The binder covered a patch of dUTP diphosphatase built from strands, loops and a short helical stretch, where hydrophobic side chains lay among polar and charged ones.

Target sequence: MIIRIKYFEGATRLSKISKGDWIDVYANKDMFIKEGERAMIPLGFALELPNGWEGHLAPRSSTFKTWGIIQTNSIGVVDSSYIGDNDQWHMPVFCIQGKNEQDGVKGTFIERGDKVAQFRIMEVMPSIEFEEVDTFGNKDRGGFGSTGKK

Starting minibinder, 92 residues: GETFLEQYLKGEKSAEEFKEYFVDLAKELPDYQNYSEAELERNAEEMVEFIASFSPQARKNLLKLASSGMTEEEALIIMNQLLQQALEAANQ

Predicted complex (target, then binder):
């Protein structure tokens, strides 16, 4: 599948995933986020999602440890209505535990090019109808706890 | 109304009540359907311990966020993110 992408000035270009299902994304602005405050981190791109597809934006496993920020919302779902030339993706965050200090204020520095989040795309749920049955006729997988660890 | 996360952070609900709520909620979620109750309880414990490891100011900041009119769905998203951070911290 080919998806058109528009980069904003200074943006870090996105790359193919060689492993895993998610694409790393990068901050496109130097900013200081004060501890206890919300911010919107611009990610430097707009994406022309095909009709019937949506994007899911999430923090990376290291995002909190590195910057003390969390992603705050459902803006993690970007649908195919958000495909305009100026519909830049943003990461909405809240600074829980600042890693830095500026002018006596605790907070965290975000720098352009910081790998703050990741996304994937997914087809939207198709229309479905349920057919109620008493049996599937399939063999049971069996066993609670058979799915390994964590 | 207040979310369960806000009630916990305010001290209106105990850590045990919060863990039970998380386990009960996780049983209803597709991503957790294959987890045993013991695994869910362990994950809930790790999340509580991670929040408890916050500085007093970091806990206050989290409460400030939770008090900003957060819905239960938004609170669930935050709790899932905190759990992921707790699991990463435990593996270091």
């Amino acid at each position: 599948m080919i998806i058109r992408i528009k980069y904003f000035e200074g943006a870090t270009r996105l790359s193919k995933i060689s492993k895993g299902d998610w694409i790393d994304v990068y901050a496109n602005k130097d900013m200081f986020i004060k501890e206890g405050e919300r911010a919107m981190i611009p990610l430097g791109f707009a994406l022309e999602l095909p009709n019937g597809w949506e994007g899911h934006l999430a923090p990376r496993s290291s995002t909190f440890k590195t910057w003390g920020i969390i992603q705050t919302n459902s803006i993690g779902v970007v649908d195919s209505s958000y495909i305009g030339d100026n519909d830049q993706w943003h990461m909405p965050v809240f600074c829980i535990q600042g890693k830095n200090e500026q002018d006596g204020v605790k907070g965290t520095f975000i720098e352009r090019g910081d790998k703050v989040a990741q996304f994937r795309i997914m087809e939207v749920m198709p229309s479905i109808e349920f057919e109620e049955v008493d049996t599937f006729g399939n063999k049971d997988r069996g066993g609670f706890g058979s799915t390994g660890k964590k | 109304g207040e979310t369960f996360l806000e009630q916990y952070l305010k001290g209106e609900k105990s850590a045990e009540e919060f863990k039970e709520y998380f386990v009960d909620l996780a049983k209803e979620l597709p991503d957790y359907q294959n987890y045993s109750e013991a695994e869910l309880e362990r994950n809930a414990e790790e999340m509580v311990e991670f929040i408890a490891s916050f500085s007093p100011q970091a806990r206050k900041n989290l409460l400030k966020l939770a008090s900003s009119g957060m819905t239960e769905e938004e609170a669930l998203i935050i709790m899932n993110q905190l759990l992921q951070q707790a699991l990463e911290a435990a593996n270091q």

Binder helices 4 and 5 supplied most of the starting interface, with help from helix 3 and a loop on either side of helix 4. They met target F64, I70, F94 and I96, along with polar neighbors such as E35, R38 and S61. All structures and mutational effects described here came from computation, and none was measured experimentally. Each trial was made on, and compared with, the current lead, initially the starting design. Mutated positions always refer to the binder.

## Trial 1

In helix 5, I to V at position 77 was combined with E to H at position 88. I77 had grazed target N73, and E88 had rested against target S61. The pair was predicted to weaken binding greatly and was discarded. No reliable bound arrangement emerged, so neither mutation could be singled out.

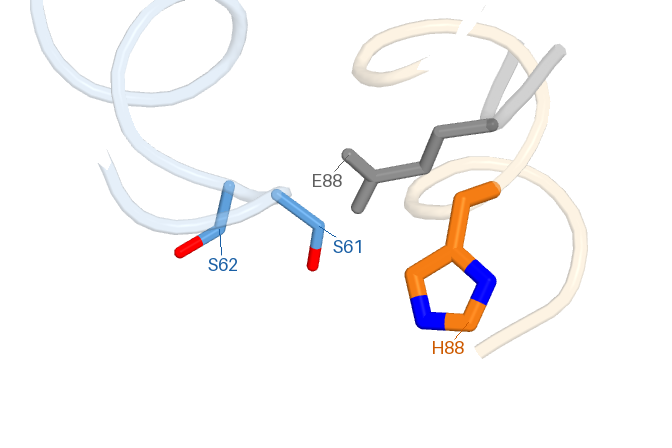
E to H at position 88 is shown near target S61 and S62, with the old side chain gray, the new one orange and target residues blue. Throughout, dashed lines are the polar contacts of just the one model drawn; the description keeps to bonds found in a majority of the models.

## Trial 2

I to F at position 77 replaced the residue that grazed target N73, while Q to A at position 84 removed a side chain with no lasting target contact. Together they were predicted to boost binding greatly, and both entered the current lead. The binder shifted on the target, and F77 lay against target Q71, T72 and N73, while A84 made no lasting contact. The broad ring probably covered this surface better than isoleucine, although its effect was not isolated.

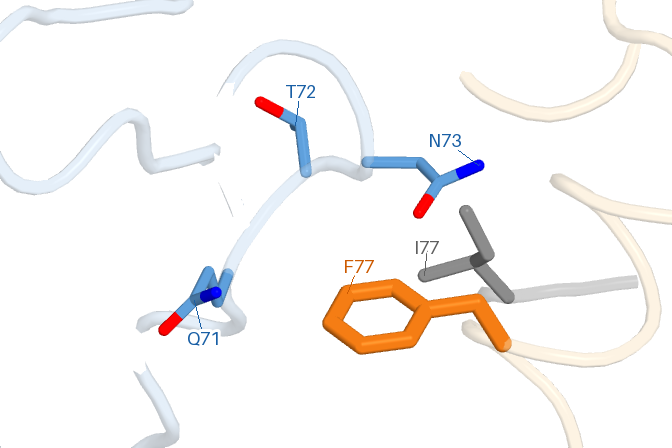
I to F at position 77 is shown with target Q71, T72 and N73.

## Trial 3

The mutations were N to Y at position 61 and E to K at position 74. N61, in helix 4, had hydrogen-bonded to target E35 and the I96 backbone while contacting G36, F94 and I96; E74 had only brushed target N73. The combination was predicted to be strongly deleterious and was dropped. The variant could not be placed with confidence. Tyrosine may have been too large to reproduce the hydrogen bonds of asparagine, though the charge reversal could also have mattered.

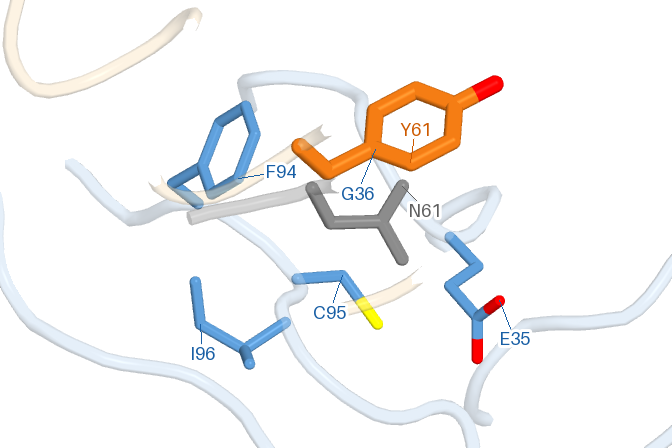
N to Y at position 61, overlaid on the earlier design's pose, is shown with target E35, G36, F94, C95 and I96.

## Trial 4

Y to N at position 35 altered a loop residue with no stable target contact, and A to E at position 58 altered a helix 4 residue that lightly touched target I96 and Q97. This pair was predicted to stabilize the complex and was carried forward. E58 reached target Q97 and hydrogen-bonded to it, a plausible source of the gain, although a contribution from the noncontacting N35 could not be excluded.

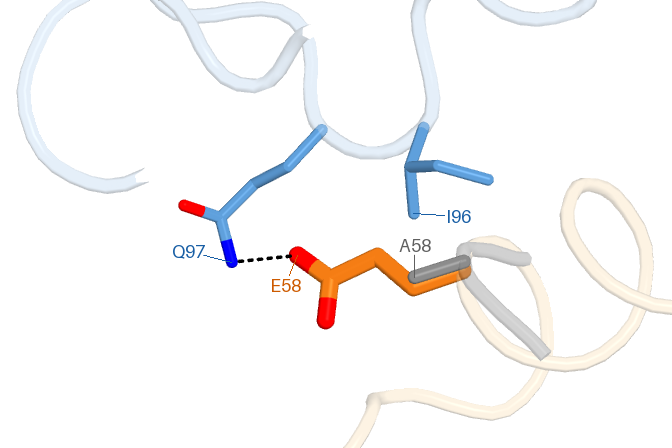
A to E at position 58 is shown with target I96 and Q97.

## Trial 5

Four mutations came together: D to E at position 31, F to H at position 50, E back to A at position 58, and E to Y at position 88. D31 had no persistent contact, F50 lay against target F64, E58 bonded to target Q97, and E88 by now only skimmed target S61. The set was predicted to be beneficial, and all four joined the current lead.

Y88 spread over target S61, S62 and K65, which may have outweighed several losses. H50 touched F64 only lightly, A58 gave up the Q97 bond, binder Q85 lost a bond to the target S61 backbone, and binder N61 lost its packing against E35. E31 made no lasting contact. The bond from position 58 thus appeared dispensable.

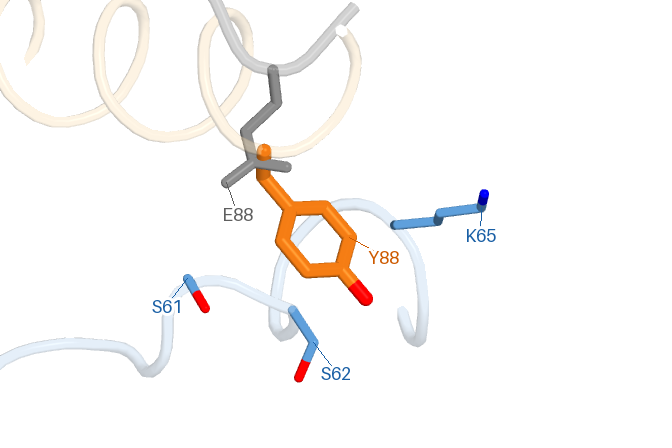
E to Y at position 88 is shown with target S61, S62 and K65.

## Trial 6

F to M at position 4 changed a helix 1 residue that had no sustained contact with the target. It was predicted to strengthen binding and was retained. M4 made no such contact either, so the interface offered no explanation.

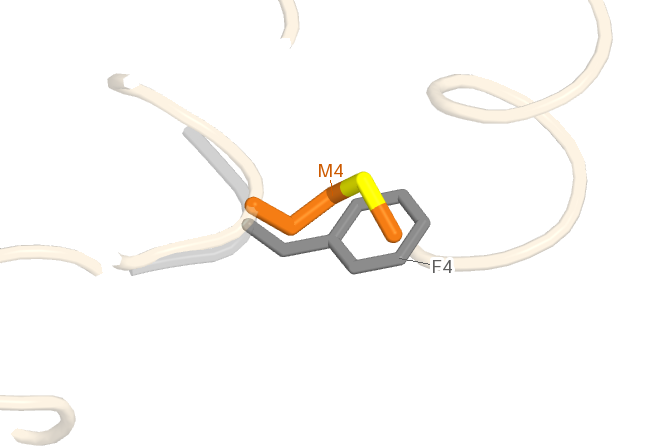
F to M at position 4 is shown, with no target residue near enough to be drawn.

## Trial 7

This trial combined L to Q at position 65, E to Y at position 73, F to A at position 77 and Q to F at position 85. L65 had contacted target F94, and E73 target S74. F77 had covered target Q71, N73, S74 and I75, and Q85 had met target F64. The set was predicted to destabilize the complex severely and was rejected. Its binding mode was unresolved. Removing the ring at 77 and putting an amide beside F94 were plausible causes, but the four effects were inseparable.

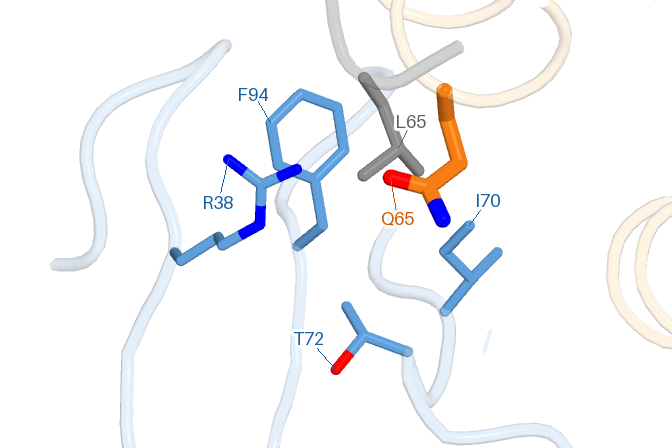
L to Q at position 65 is shown with target R38, I70, T72 and F94.

## Trial 8

The mutations were Q to Y at position 57, A to M at position 58, N to R at position 61 and F to N at position 77. Q57 had brushed target E35, and A58 target I96 and Q97. N61 had bonded to E35 and the I96 backbone, and F77 had lain along the target stretch from Q71 to I75. Together they were predicted to be very harmful, and none was kept. No dependable complex was obtained. Arginine can pair with glutamate, but it may have been too long here, and the ring at 77 was lost as well.

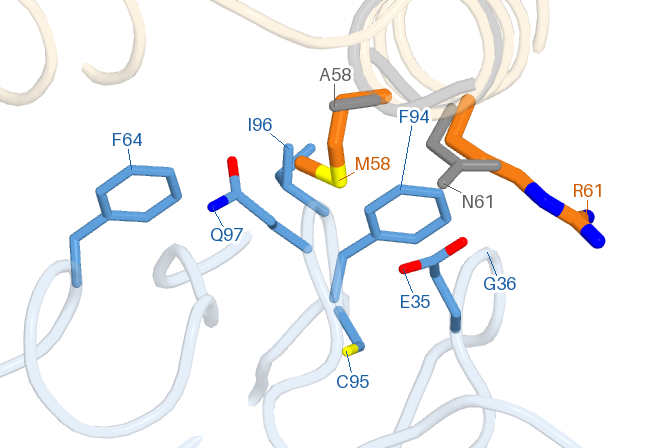
N to R at position 61 and A to M at position 58, overlaid on the earlier design's pose, are shown with target E35, G36, F64 and F94 through Q97.

## Trial 9

L to R at position 62 replaced a helix 4 residue that rested on target I96. This mutation alone was predicted to diminish binding sharply, and leucine stayed. The variant had no well-defined placement on the target. A long, charged side chain probably suited this hydrophobic contact poorly.

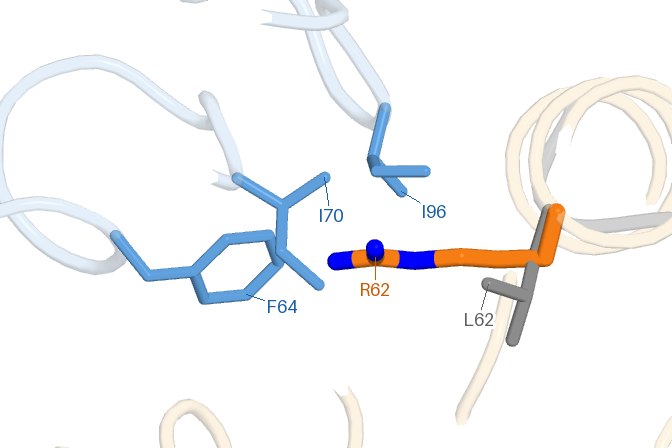
L to R at position 62, overlaid on the earlier design's pose, is shown with target F64, I70 and I96.

## Trial 10

N to D at position 61 accompanied T to S at position 71, Q to F at position 81 and Y to A at position 88. N61 had bonded to target E35 and the I96 backbone, whereas loop residue T71 had no regular contact. Q81 had touched target P59, I70 and Q71 and bonded to the Q71 backbone; Y88 had covered target S61, S62 and K65. The combination was predicted to weaken binding greatly and was set aside. No trustworthy pose resulted. Aspartate lacks the donor group of asparagine and might have repelled E35, while F81 could not form a side-chain hydrogen bond and A88 offered little surface.

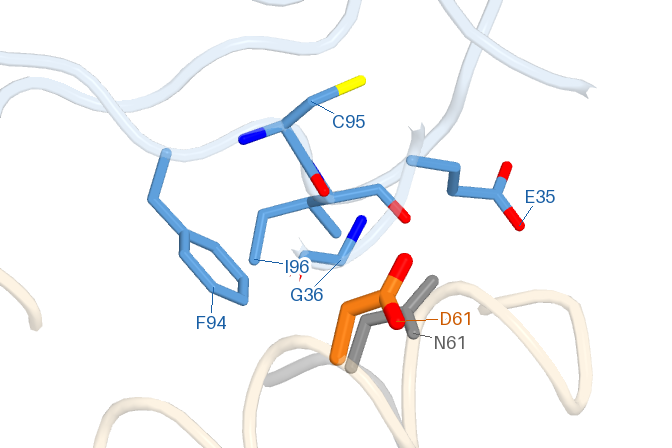
N to D at position 61, overlaid on the earlier design's pose, is shown with target E35, G36, F94, C95 and I96.

## Trial 11

Q to E at position 85 and Y to E at position 88 changed the residues facing target F64 and target S61, S62 and K65, respectively. The pair was predicted to be strongly deleterious and was not adopted. E85 still met F64, and binder L65 gained contacts with target I70 and T72, but E88 merely grazed S61. Despite its charge, glutamate did not engage K65, which suggested that the tyrosine's coverage mattered more. A charge beside F64 may have added to the cost.

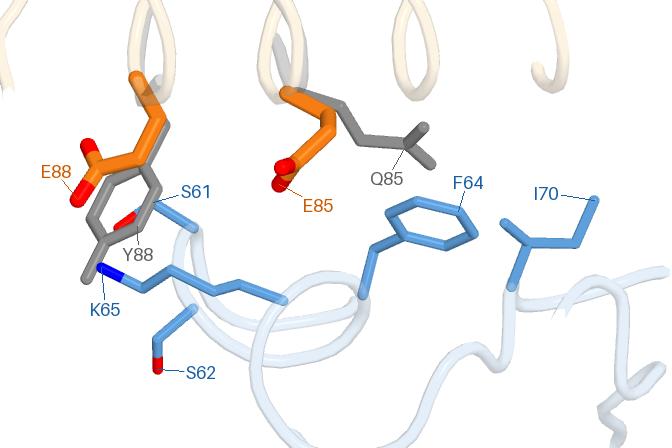
Y to E at position 88 and Q to E at position 85 are shown with target S61, S62, F64, K65 and I70.

## Trial 12

F to V at position 54 was paired with E to L at position 74. F54, in a loop, had bridged target F64 and I96, and E74 had contacted target N73. These mutations were predicted to diminish binding greatly and were discarded. L74 kept the N73 contact, but V54 lost both hydrophobic partners and only brushed Q97. Valine was probably too short to span them. New contacts from binder A58 to target I96 and Q97, and from binder L65 to target T72, did not compensate.

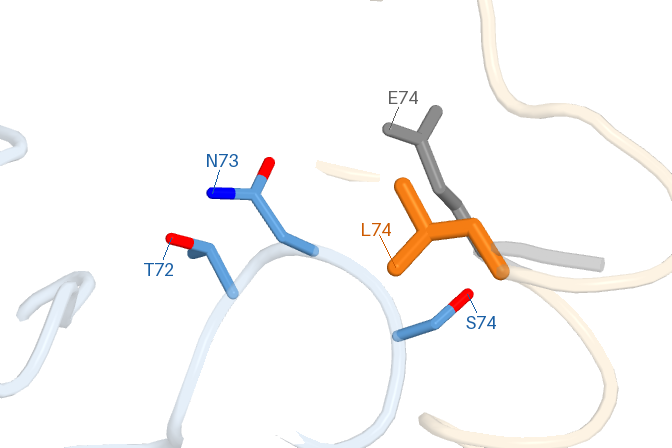
E to L at position 74 is shown with target T72, N73 and S74.

## Trial 13

E to K at position 73 and F to A at position 77 altered residues that had contacted target S74 and target Q71, N73, S74 and I75, respectively. The pair was predicted to be harmful, leaving the current lead unchanged. K73 only skimmed S74, A77 retained S74 alone, and binder E74 lost target N73. Reduced coverage of this loop was the likely cause, though the charge reversal may have contributed.

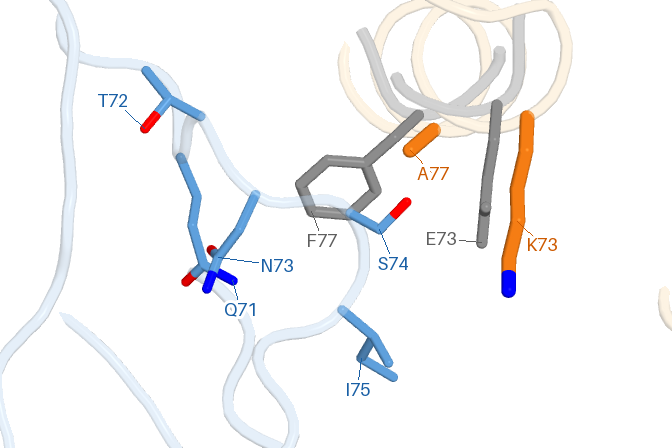
F to A at position 77 and E to K at position 73 are shown with target Q71 through I75.

## Trial 14

L to Q at position 62 and L to M at position 65 replaced the leucines lying against target I96 and F94. Together they were predicted to destabilize the complex severely, and neither was kept. The bound geometry was uncertain. As with arginine, a polar residue at 62 probably matched I96 poorly, while the effect of methionine remained unknown.

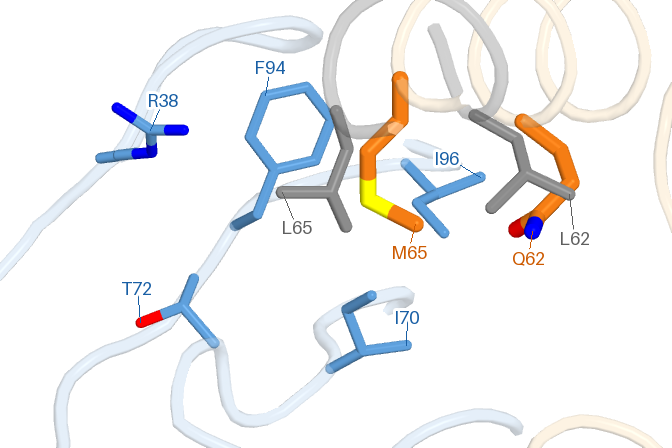
L to M at position 65 and L to Q at position 62 are shown with target R38, I70, T72, F94 and I96.

## Trial 15

F to M at position 77 came with Q to F at position 81. F77 had covered target Q71 and the adjoining loop, and Q81 had contacted target P59 and I70 and bonded to the Q71 backbone. The pair was predicted to weaken binding greatly and was rejected. No convincing complex was modelled. Both replacements were hydrophobic, but methionine lacked a flat face and phenylalanine a hydrogen-bonding group, and either loss might have mattered.

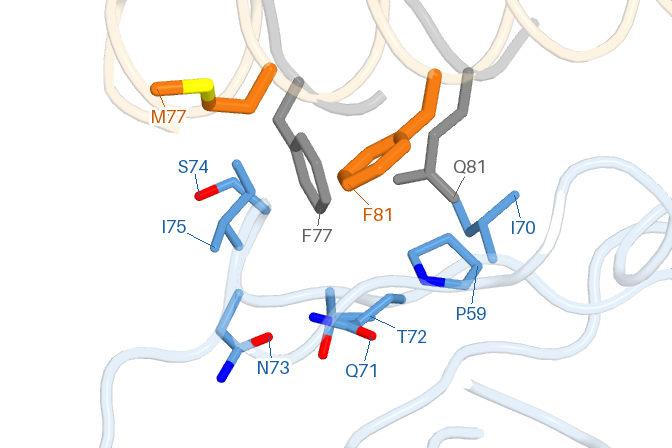
Q to F at position 81 and F to M at position 77 are shown with target P59 and I70 through I75.

## Trial 16

Q to E at position 57 and L to F at position 65 changed residues that had brushed target E35 and rested on target F94, respectively. The combination was predicted to diminish binding and was dropped. F65 reached target R38, I70, T72 and F94, and binder A58 gained target Q97. However, binder K64 lost F94, and binder I78 and Q81 both lost I70. The larger ring may have displaced its neighbors, and E57, still just touching E35, may have added repulsion.

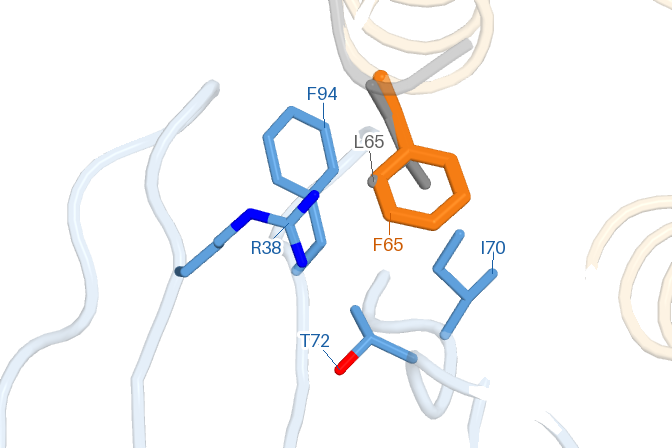
L to F at position 65 is shown with target R38, I70, T72 and F94.

## Final design

The best design overall came from trial 6. It differed from the start by M4, E31, N35, H50, F77, A84 and Y88. It was predicted to strengthen binding greatly relative to the start, and its interface was modelled with confidence.

Final sequence: GETMLEQYLKGEKSAEEFKEYFVDLAKELPEYQNNSEAELERNAEEMVEHIASFSPQARKNLLKLASSGMTEEEALFIMNQLLAQALYAANQ

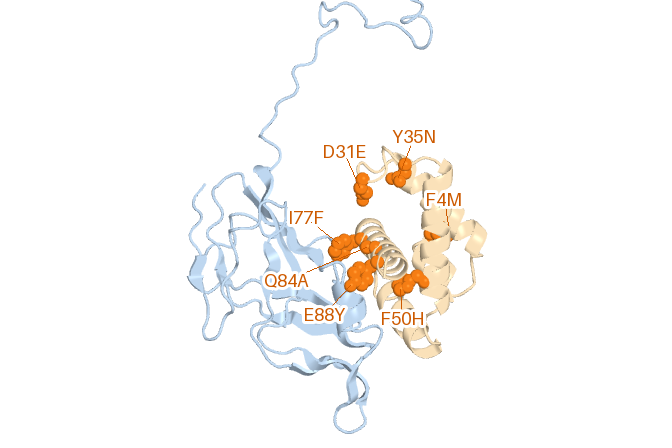
The final complex is shown with the target pale blue, the binder pale orange and side chains that differ from the start as orange spheres.

The predictions favored a hydrophobic center, with binder F54 spanning target F64 and I96, L62 on I96, L65 on F94 and I78 on I70. Around it they favored neutral amides at binder positions 61 and 81, bonding to target E35 and the backbones of I96 and Q71. Binder K64 and S68, never varied, added bonds to the target G36 backbone and R38, and Q85 lay against F64. On helix 5, aromatic side chains were preferred at 77, over target Q71 to I75, and at 88, over target S61, S62 and K65.

The clearest thing to avoid was arginine at 62, the only unfavorable mutation tested alone. Combined mutations also argued against glutamine at 62, valine at 54, phenylalanine at 81, glutamate at 85 and 88, and the replacements tried for N61, L65 and F77. Added contacts at one position were not enough when established contacts nearby were lost.